The target is an ArsR family transcriptional regulator from an unclassified Fibrobacter.

Target sequence: MVEKEMEFEGSDCSTIHEEVVNAIRPMLPEDESLMDLADTFKIFSDFTRVKILCALMRAEEHMVDHKDHGYECRPEMCVSDISVLLNMTKSSISHQLRILKQSNLVKYRKEGSVVYYSLADEHVKTIFNQGMAHVLE

Starting minibinder: NEAEIYRIVAIMIRRIRRKIGNLQASVAERDEDDDFERDDLMFRSKRLKERVREALALTDDPELRAQLNELWALLDEVDRELQ

All structures and binding effects described here are computed predictions, and none has been measured.

Q: How does the F43V mutant bind compared with the starting design, our first running best?

A: It is predicted to bind more weakly. The mutation trades a large aromatic ring on the binder's second helix for a short, branched side chain. Neither design can be placed reliably on the target, so the loss of useful hydrophobic surface is only a guess at the cause.

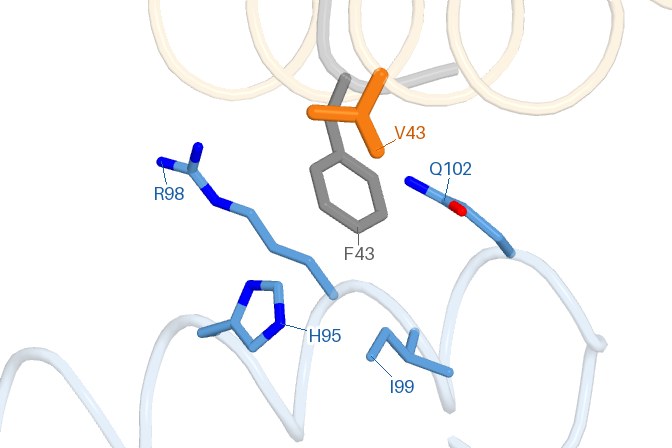
F43V, with the old side chain in gray, the new one in orange, and target residues H95, R98, I99 and Q102 in blue. Each close-up shows one of several predicted models, with close polar atoms joined by dashes; the text goes by what most predictions agree on, which may be fewer bonds.

Q: What's the verdict on D34N?

A: Unfavorable, with weaker predicted binding. D34 sits in a loop of the binder, and asparagine keeps nearly the same shape while removing the negative charge. That suggests the charge is useful, though neither design has a dependable pose to confirm it.

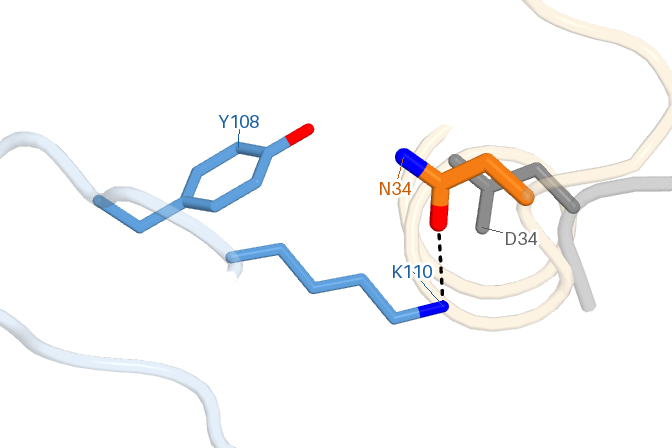
D34N, shown with target residues Y108 and K110.

Q: Is the R51H mutant a worse binder than the running best?

A: No, it is predicted to bind about the same. A long, positive arginine on the binder's second helix becomes a shorter, mostly neutral histidine. The binding geometry is uncertain for both, so there are no contacts to interpret, and R51 stays.

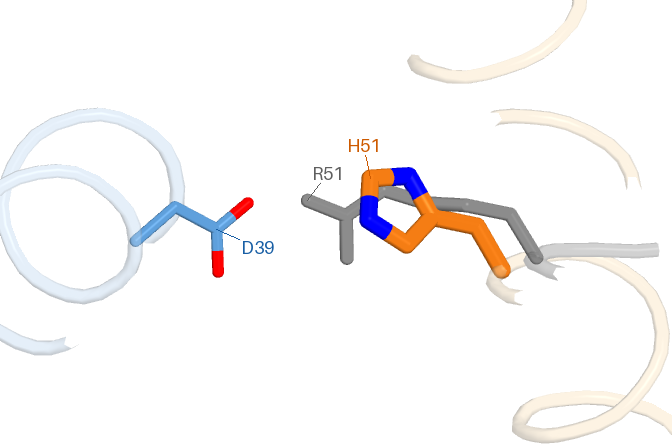
R51H, shown with target residue D39.

Q: If we swap in F43Q, does the binder hold onto the target any differently?

A: Yes, its modelled hold weakens. Glutamine is longer than valine and polar, yet it also fails to stand in for phenylalanine. The pose remains unresolved, but losses with such different replacements suggest that the ring itself matters.

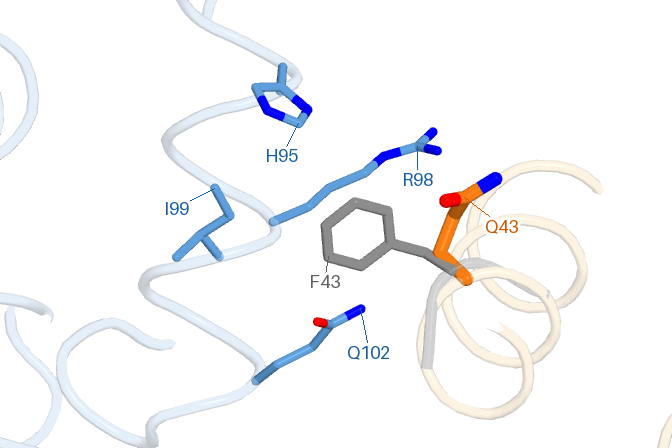
F43Q among target residues H95, R98, I99 and Q102.

Q: Does R14H leave the binder's affinity intact?

A: Yes, predicted affinity is essentially unchanged. This time the arginine giving way to histidine is on the binder's first helix. The mutant still has no well-defined position on the target, and the starting design remains the running best.

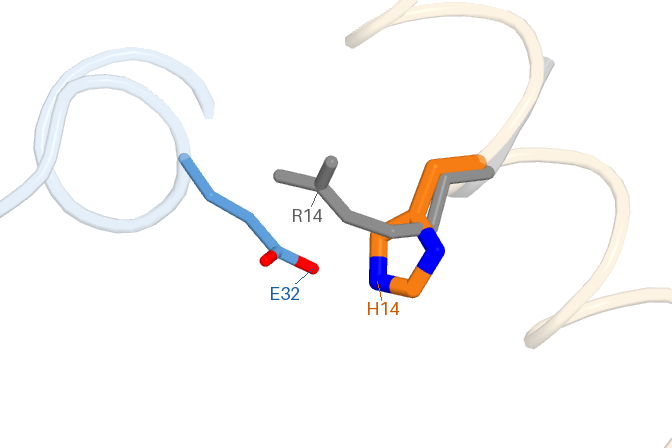
R14H, shown with target residue E32.

Q: How does the R15I mutant bind compared with the running best?

A: It is predicted to bind more tightly. The binder now settles into a well-defined pose, with I15 on its first helix resting against target residues E32, M35 and D36. Arginine might seem the natural partner for such an acidic patch, but methionine and the carbon stems of the acidic side chains offer nonpolar surface, which a compact isoleucine probably fits better. R15I is carried forward as the running best.

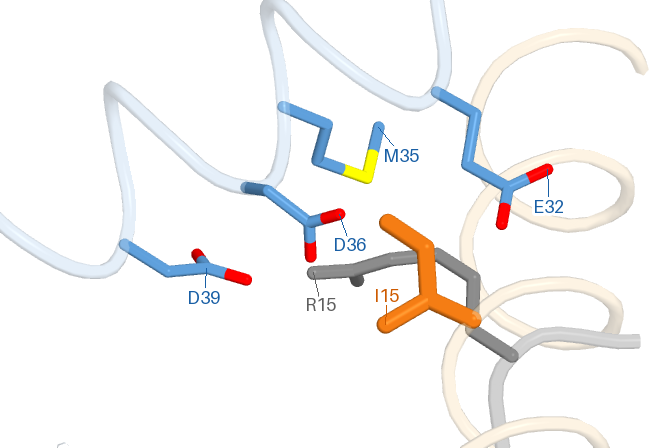
R15I beside target residues E32, M35, D36 and D39.

Q: What's the verdict on F43D?

A: Unfavorable, as computed binding weakens. In the running best, the binder's F43 lies against H95, R98 and I99 on a target helix. Aspartate puts a small, charged group in the ring's place, and the pose becomes uncertain. Any attraction to the target's R98 apparently cannot repay the lost packing, a loss that could also explain the valine and glutamine results.

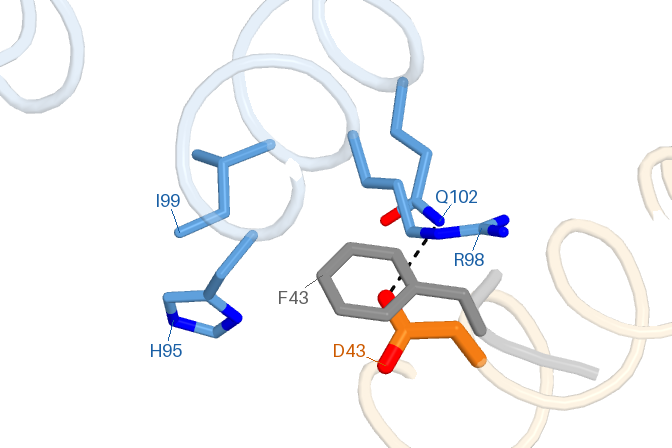
F43D among target residues H95, R98, I99 and Q102.

Q: Is the binder any worse after I11N?

A: Yes, it is predicted to bind worse. I11, a helical turn from I15 on the binder, leans on target residues D31, E32 and M35. With asparagine there, the binder no longer docks convincingly. Asparagine is polar and lacks isoleucine's branch near the backbone, so it may fit this surface less snugly.

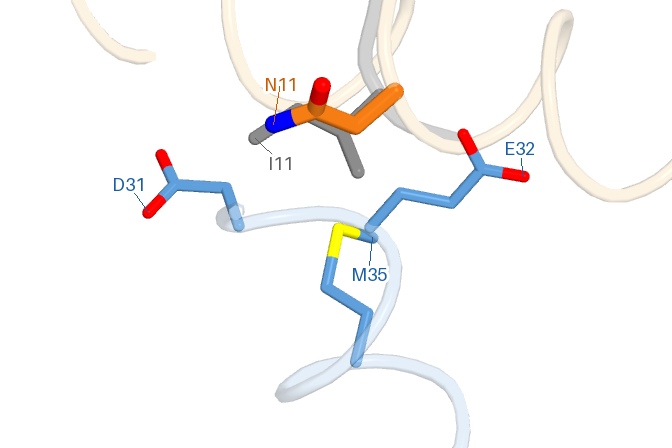
I11N beside target residues D31, E32 and M35.

Q: If we swap in R44L, does the binder hold on any differently?

A: Not really, as the prediction is much the same as before. R44 on the binder's second helix touches the target's Q102 and brings its positive charge close to the target's K101. Leucine removes that pairing of like charges and still touches Q102. The binder's D40 also gains a backbone hydrogen bond to Q102, and F43 comes into contact with the same residue. These changes look helpful but bring no clear gain, so the mutation is left behind.

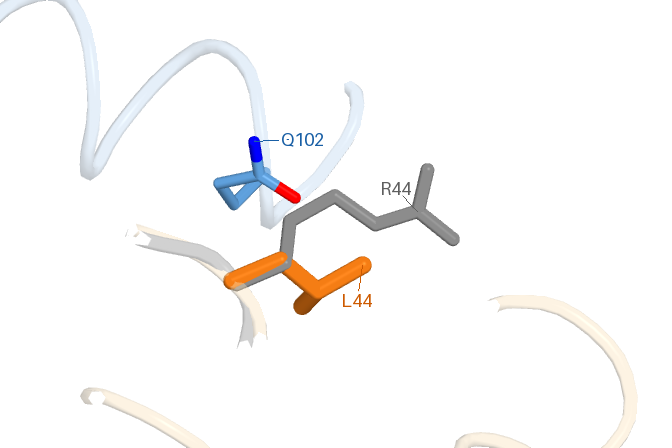
R44L, shown with target residue Q102.

Q: Does D40W leave the binder's affinity intact?

A: No, predicted affinity drops sharply. D40 on the binder's second helix forms salt bridges with the target's R98 and K101, and also nestles against K101. Tryptophan cannot make those charge pairs and needs far more room. Either change could explain why the mutant has no reliable pose.

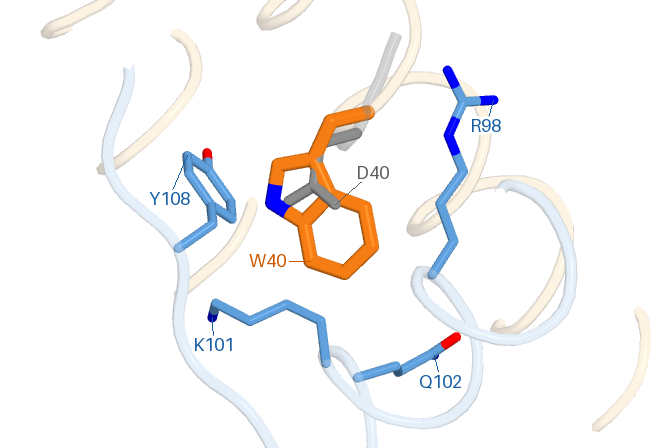
D40W among target residues R98, K101, Q102 and Y108.

Q: What's the verdict on D34V?

A: Strongly unfavorable, with much weaker predicted binding. In the running best, the binder's loop residue D34 makes a salt bridge with K110 on a target strand. Valine offers the lysine no charge to pair with, and the binder's placement becomes uncertain. Together with D34N, this points to a need for the negative charge.

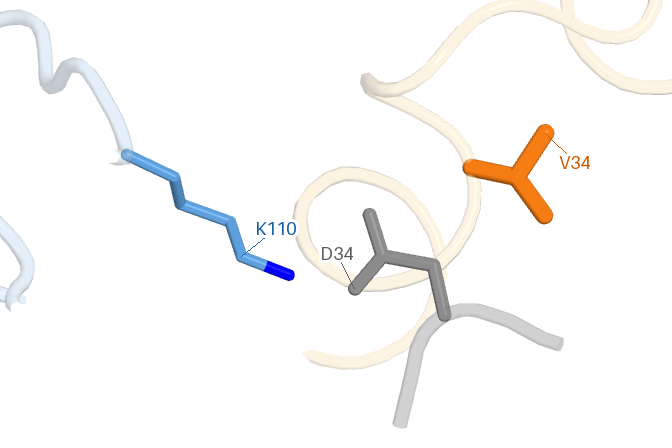
D34V laid onto the earlier design's pose, with target residue K110.

Q: Is the I11T mutant a worse binder than the running best?

A: No, it is predicted to bind better. T11 sits against the same target residues as isoleucine did, D31, E32 and M35, so the contacts alone don't explain the gain. One possibility is that threonine keeps the branch near the backbone, which asparagine lacks, while its smaller size and hydroxyl group suit the polar neighbors. I11T joins R15I in the running best.

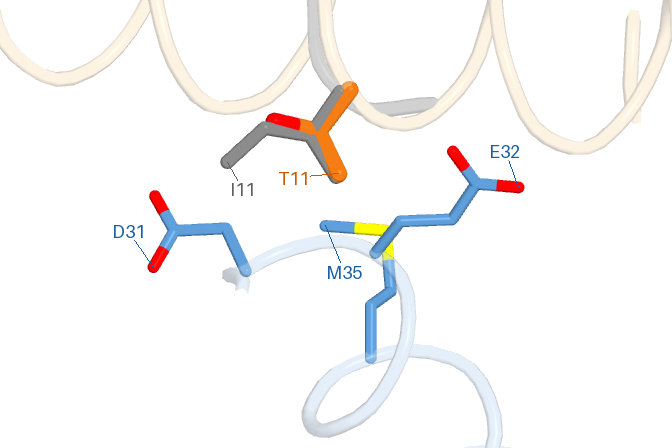
I11T beside target residues D31, E32 and M35.

Q: If we swap in F43Y, does the binder hold onto the target any differently?

A: Yes, it loses much of its predicted hold. Tyrosine adds only a hydroxyl to the ring that rests on the target's H95, R98 and I99, yet that is enough to leave the pose unresolved. The site may have no room for the extra group, or may bury it without a hydrogen-bond partner. An aromatic ring alone does not seem sufficient here.

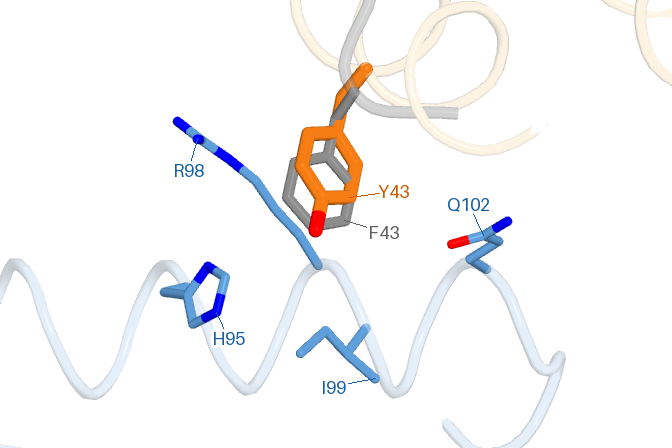
F43Y among target residues H95, R98, I99 and Q102.

Q: Does R18K leave the binder's affinity intact?

A: No, computed affinity falls steeply. R18 on the binder's first helix forms salt bridges with the target's E32 and D36. Lysine keeps the positive charge, but the mutant finds no convincing pose. Arginine's longer reach and broad, forked tip probably let it engage both acids in a way that lysine cannot.

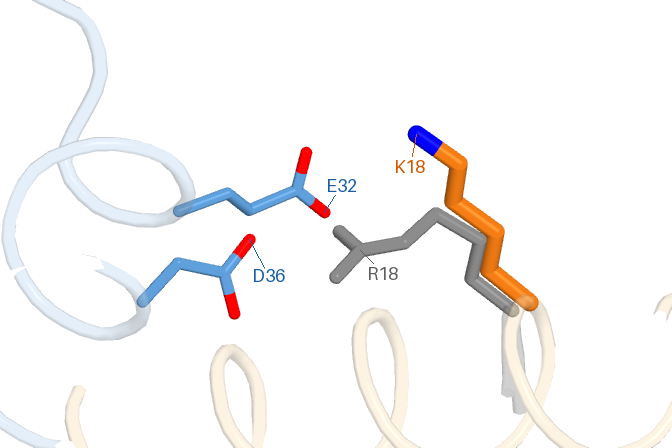
R18K, shown with target residues E32 and D36.

Q: How does the R44G mutant bind compared with the running best?

A: It is predicted to bind far more tightly. Glycine removes the positive charge near the target's K101 and only grazes Q102, while neighboring binder residues change their contacts. D40 gains a backbone hydrogen bond and further hydrogen bonding to Q102, and F43 now presses on it too. The binder's R47 gives up its own hydrogen bond and packing with Q102.

Leucine also removed the charge and produced some of these contacts without a benefit, so charge relief is unlikely to be the whole story. More plausibly, having no side chain lets the helix seat better around Q102, enough to outweigh glycine's usual cost to helix stability. R44G joins I11T/R15I in the running best.

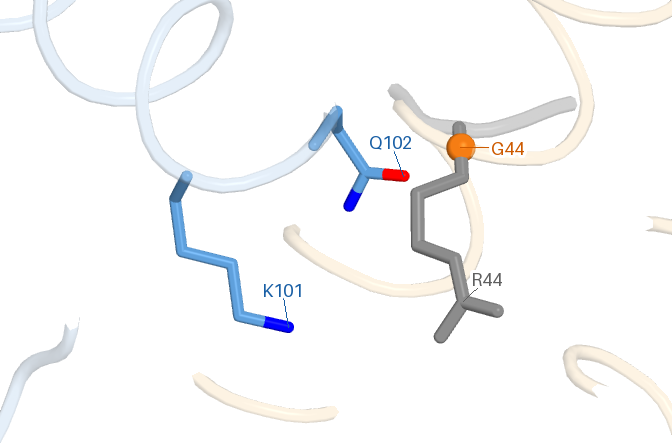
R44G, shown with target residues K101 and Q102.

Q: What's the verdict on I8W?

A: Very unfavorable, with far weaker modelled binding. I8 on the binder's first helix makes only glancing contact with the target's M35, and with tryptophan the binder can no longer be placed reliably. Losing so light a contact hardly explains the drop. The large ring may instead crowd the interface or disturb the binder's own fold.

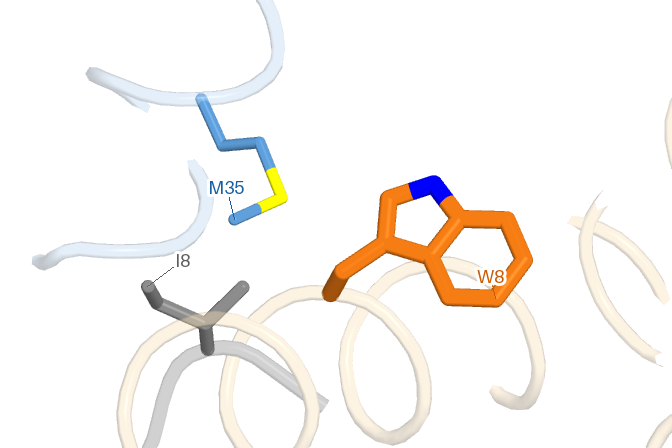
I8W laid onto the earlier design's pose, with target residue M35.

Q: Is the binder any worse after G44F?

A: Yes, it is predicted to bind much worse. Where glycine just brushes the target's Q102, phenylalanine inserts a rigid ring, and the pose becomes uncertain. This fits the idea that space is tight at binder position 44: flexible arginine and mid-sized leucine can be accommodated, but glycine fares best.

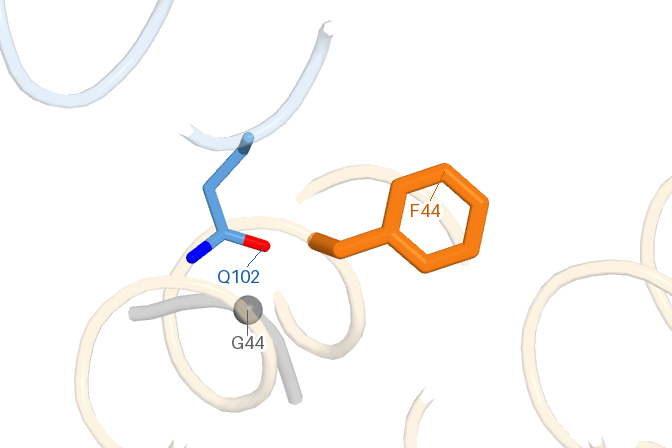
G44F, shown with target residue Q102.

Q: If we swap in D39E, does the binder hold on any differently?

A: Not really, since predicted binding stays about level. The binder's D39, on its second helix, scarcely reaches the target's R98, whereas the longer glutamate forms a salt bridge with it. The new pair may add little because R98 already has a partner in the binder's D40, or because holding a flexible side chain still has a cost. The running best keeps D39.

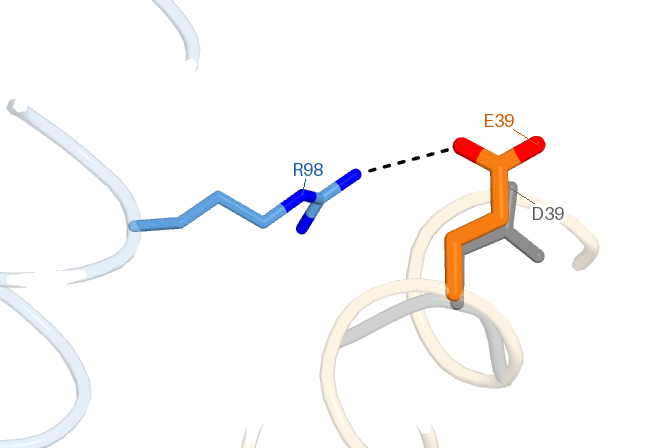
D39E on the binder, shown with target residue R98.

The best design in the series is I11T/R15I/R44G. It is predicted to bind far better than the starting design, and its interface is modelled with confidence.

Final sequence: NEAEIYRIVATMIRIIRRKIGNLQASVAERDEDDDFERDDLMFGSKRLKERVREALALTDDPELRAQLNELWALLDEVDRELQ

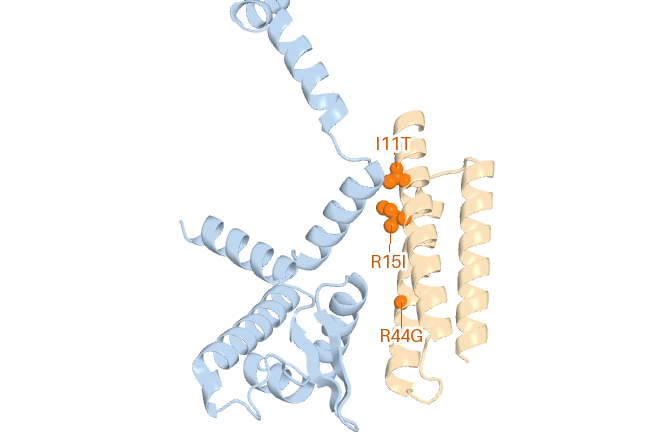
The whole final complex, with the target in pale blue, the binder in pale orange, and the changes from the start, I11T/R15I/R44G, as orange spheres.

So what does this target want from a binder? At its acidic patch around M35, the predictions favor compact, branched side chains on the binder's first helix: threonine at 11 and isoleucine at 15, with M12 also resting on the target's M35. Binder position 18 does best with arginine, which pairs with the target's E32 and D36. In the final model, the binder's R14 and R51 form salt bridges with the target's E32 and D39, respectively. Their importance is unsettled, because histidine made little difference at either position but was tried only in the starting design.

At the target's basic patch, the predictions favor aspartate at binder positions 34 and 40, the first facing K110 and the second R98 and K101. They also favor phenylalanine at 43, against the target's H95, R98, I99 and Q102, and glycine at 44, which appears to leave room for Q102. The binder's F36 lies against target residues R98, Y108, K110 and V115, and its R47 against I99, though these positions, like M12, were never varied.

The predictions argue against large rings at binder positions 8, 40 and 44, asparagine at 11, and removing the charge at 34 or 40. They also call for care with swaps that look conservative: F43Y and R18K each preserve the general character of the side chain, yet both sharply weaken predicted binding.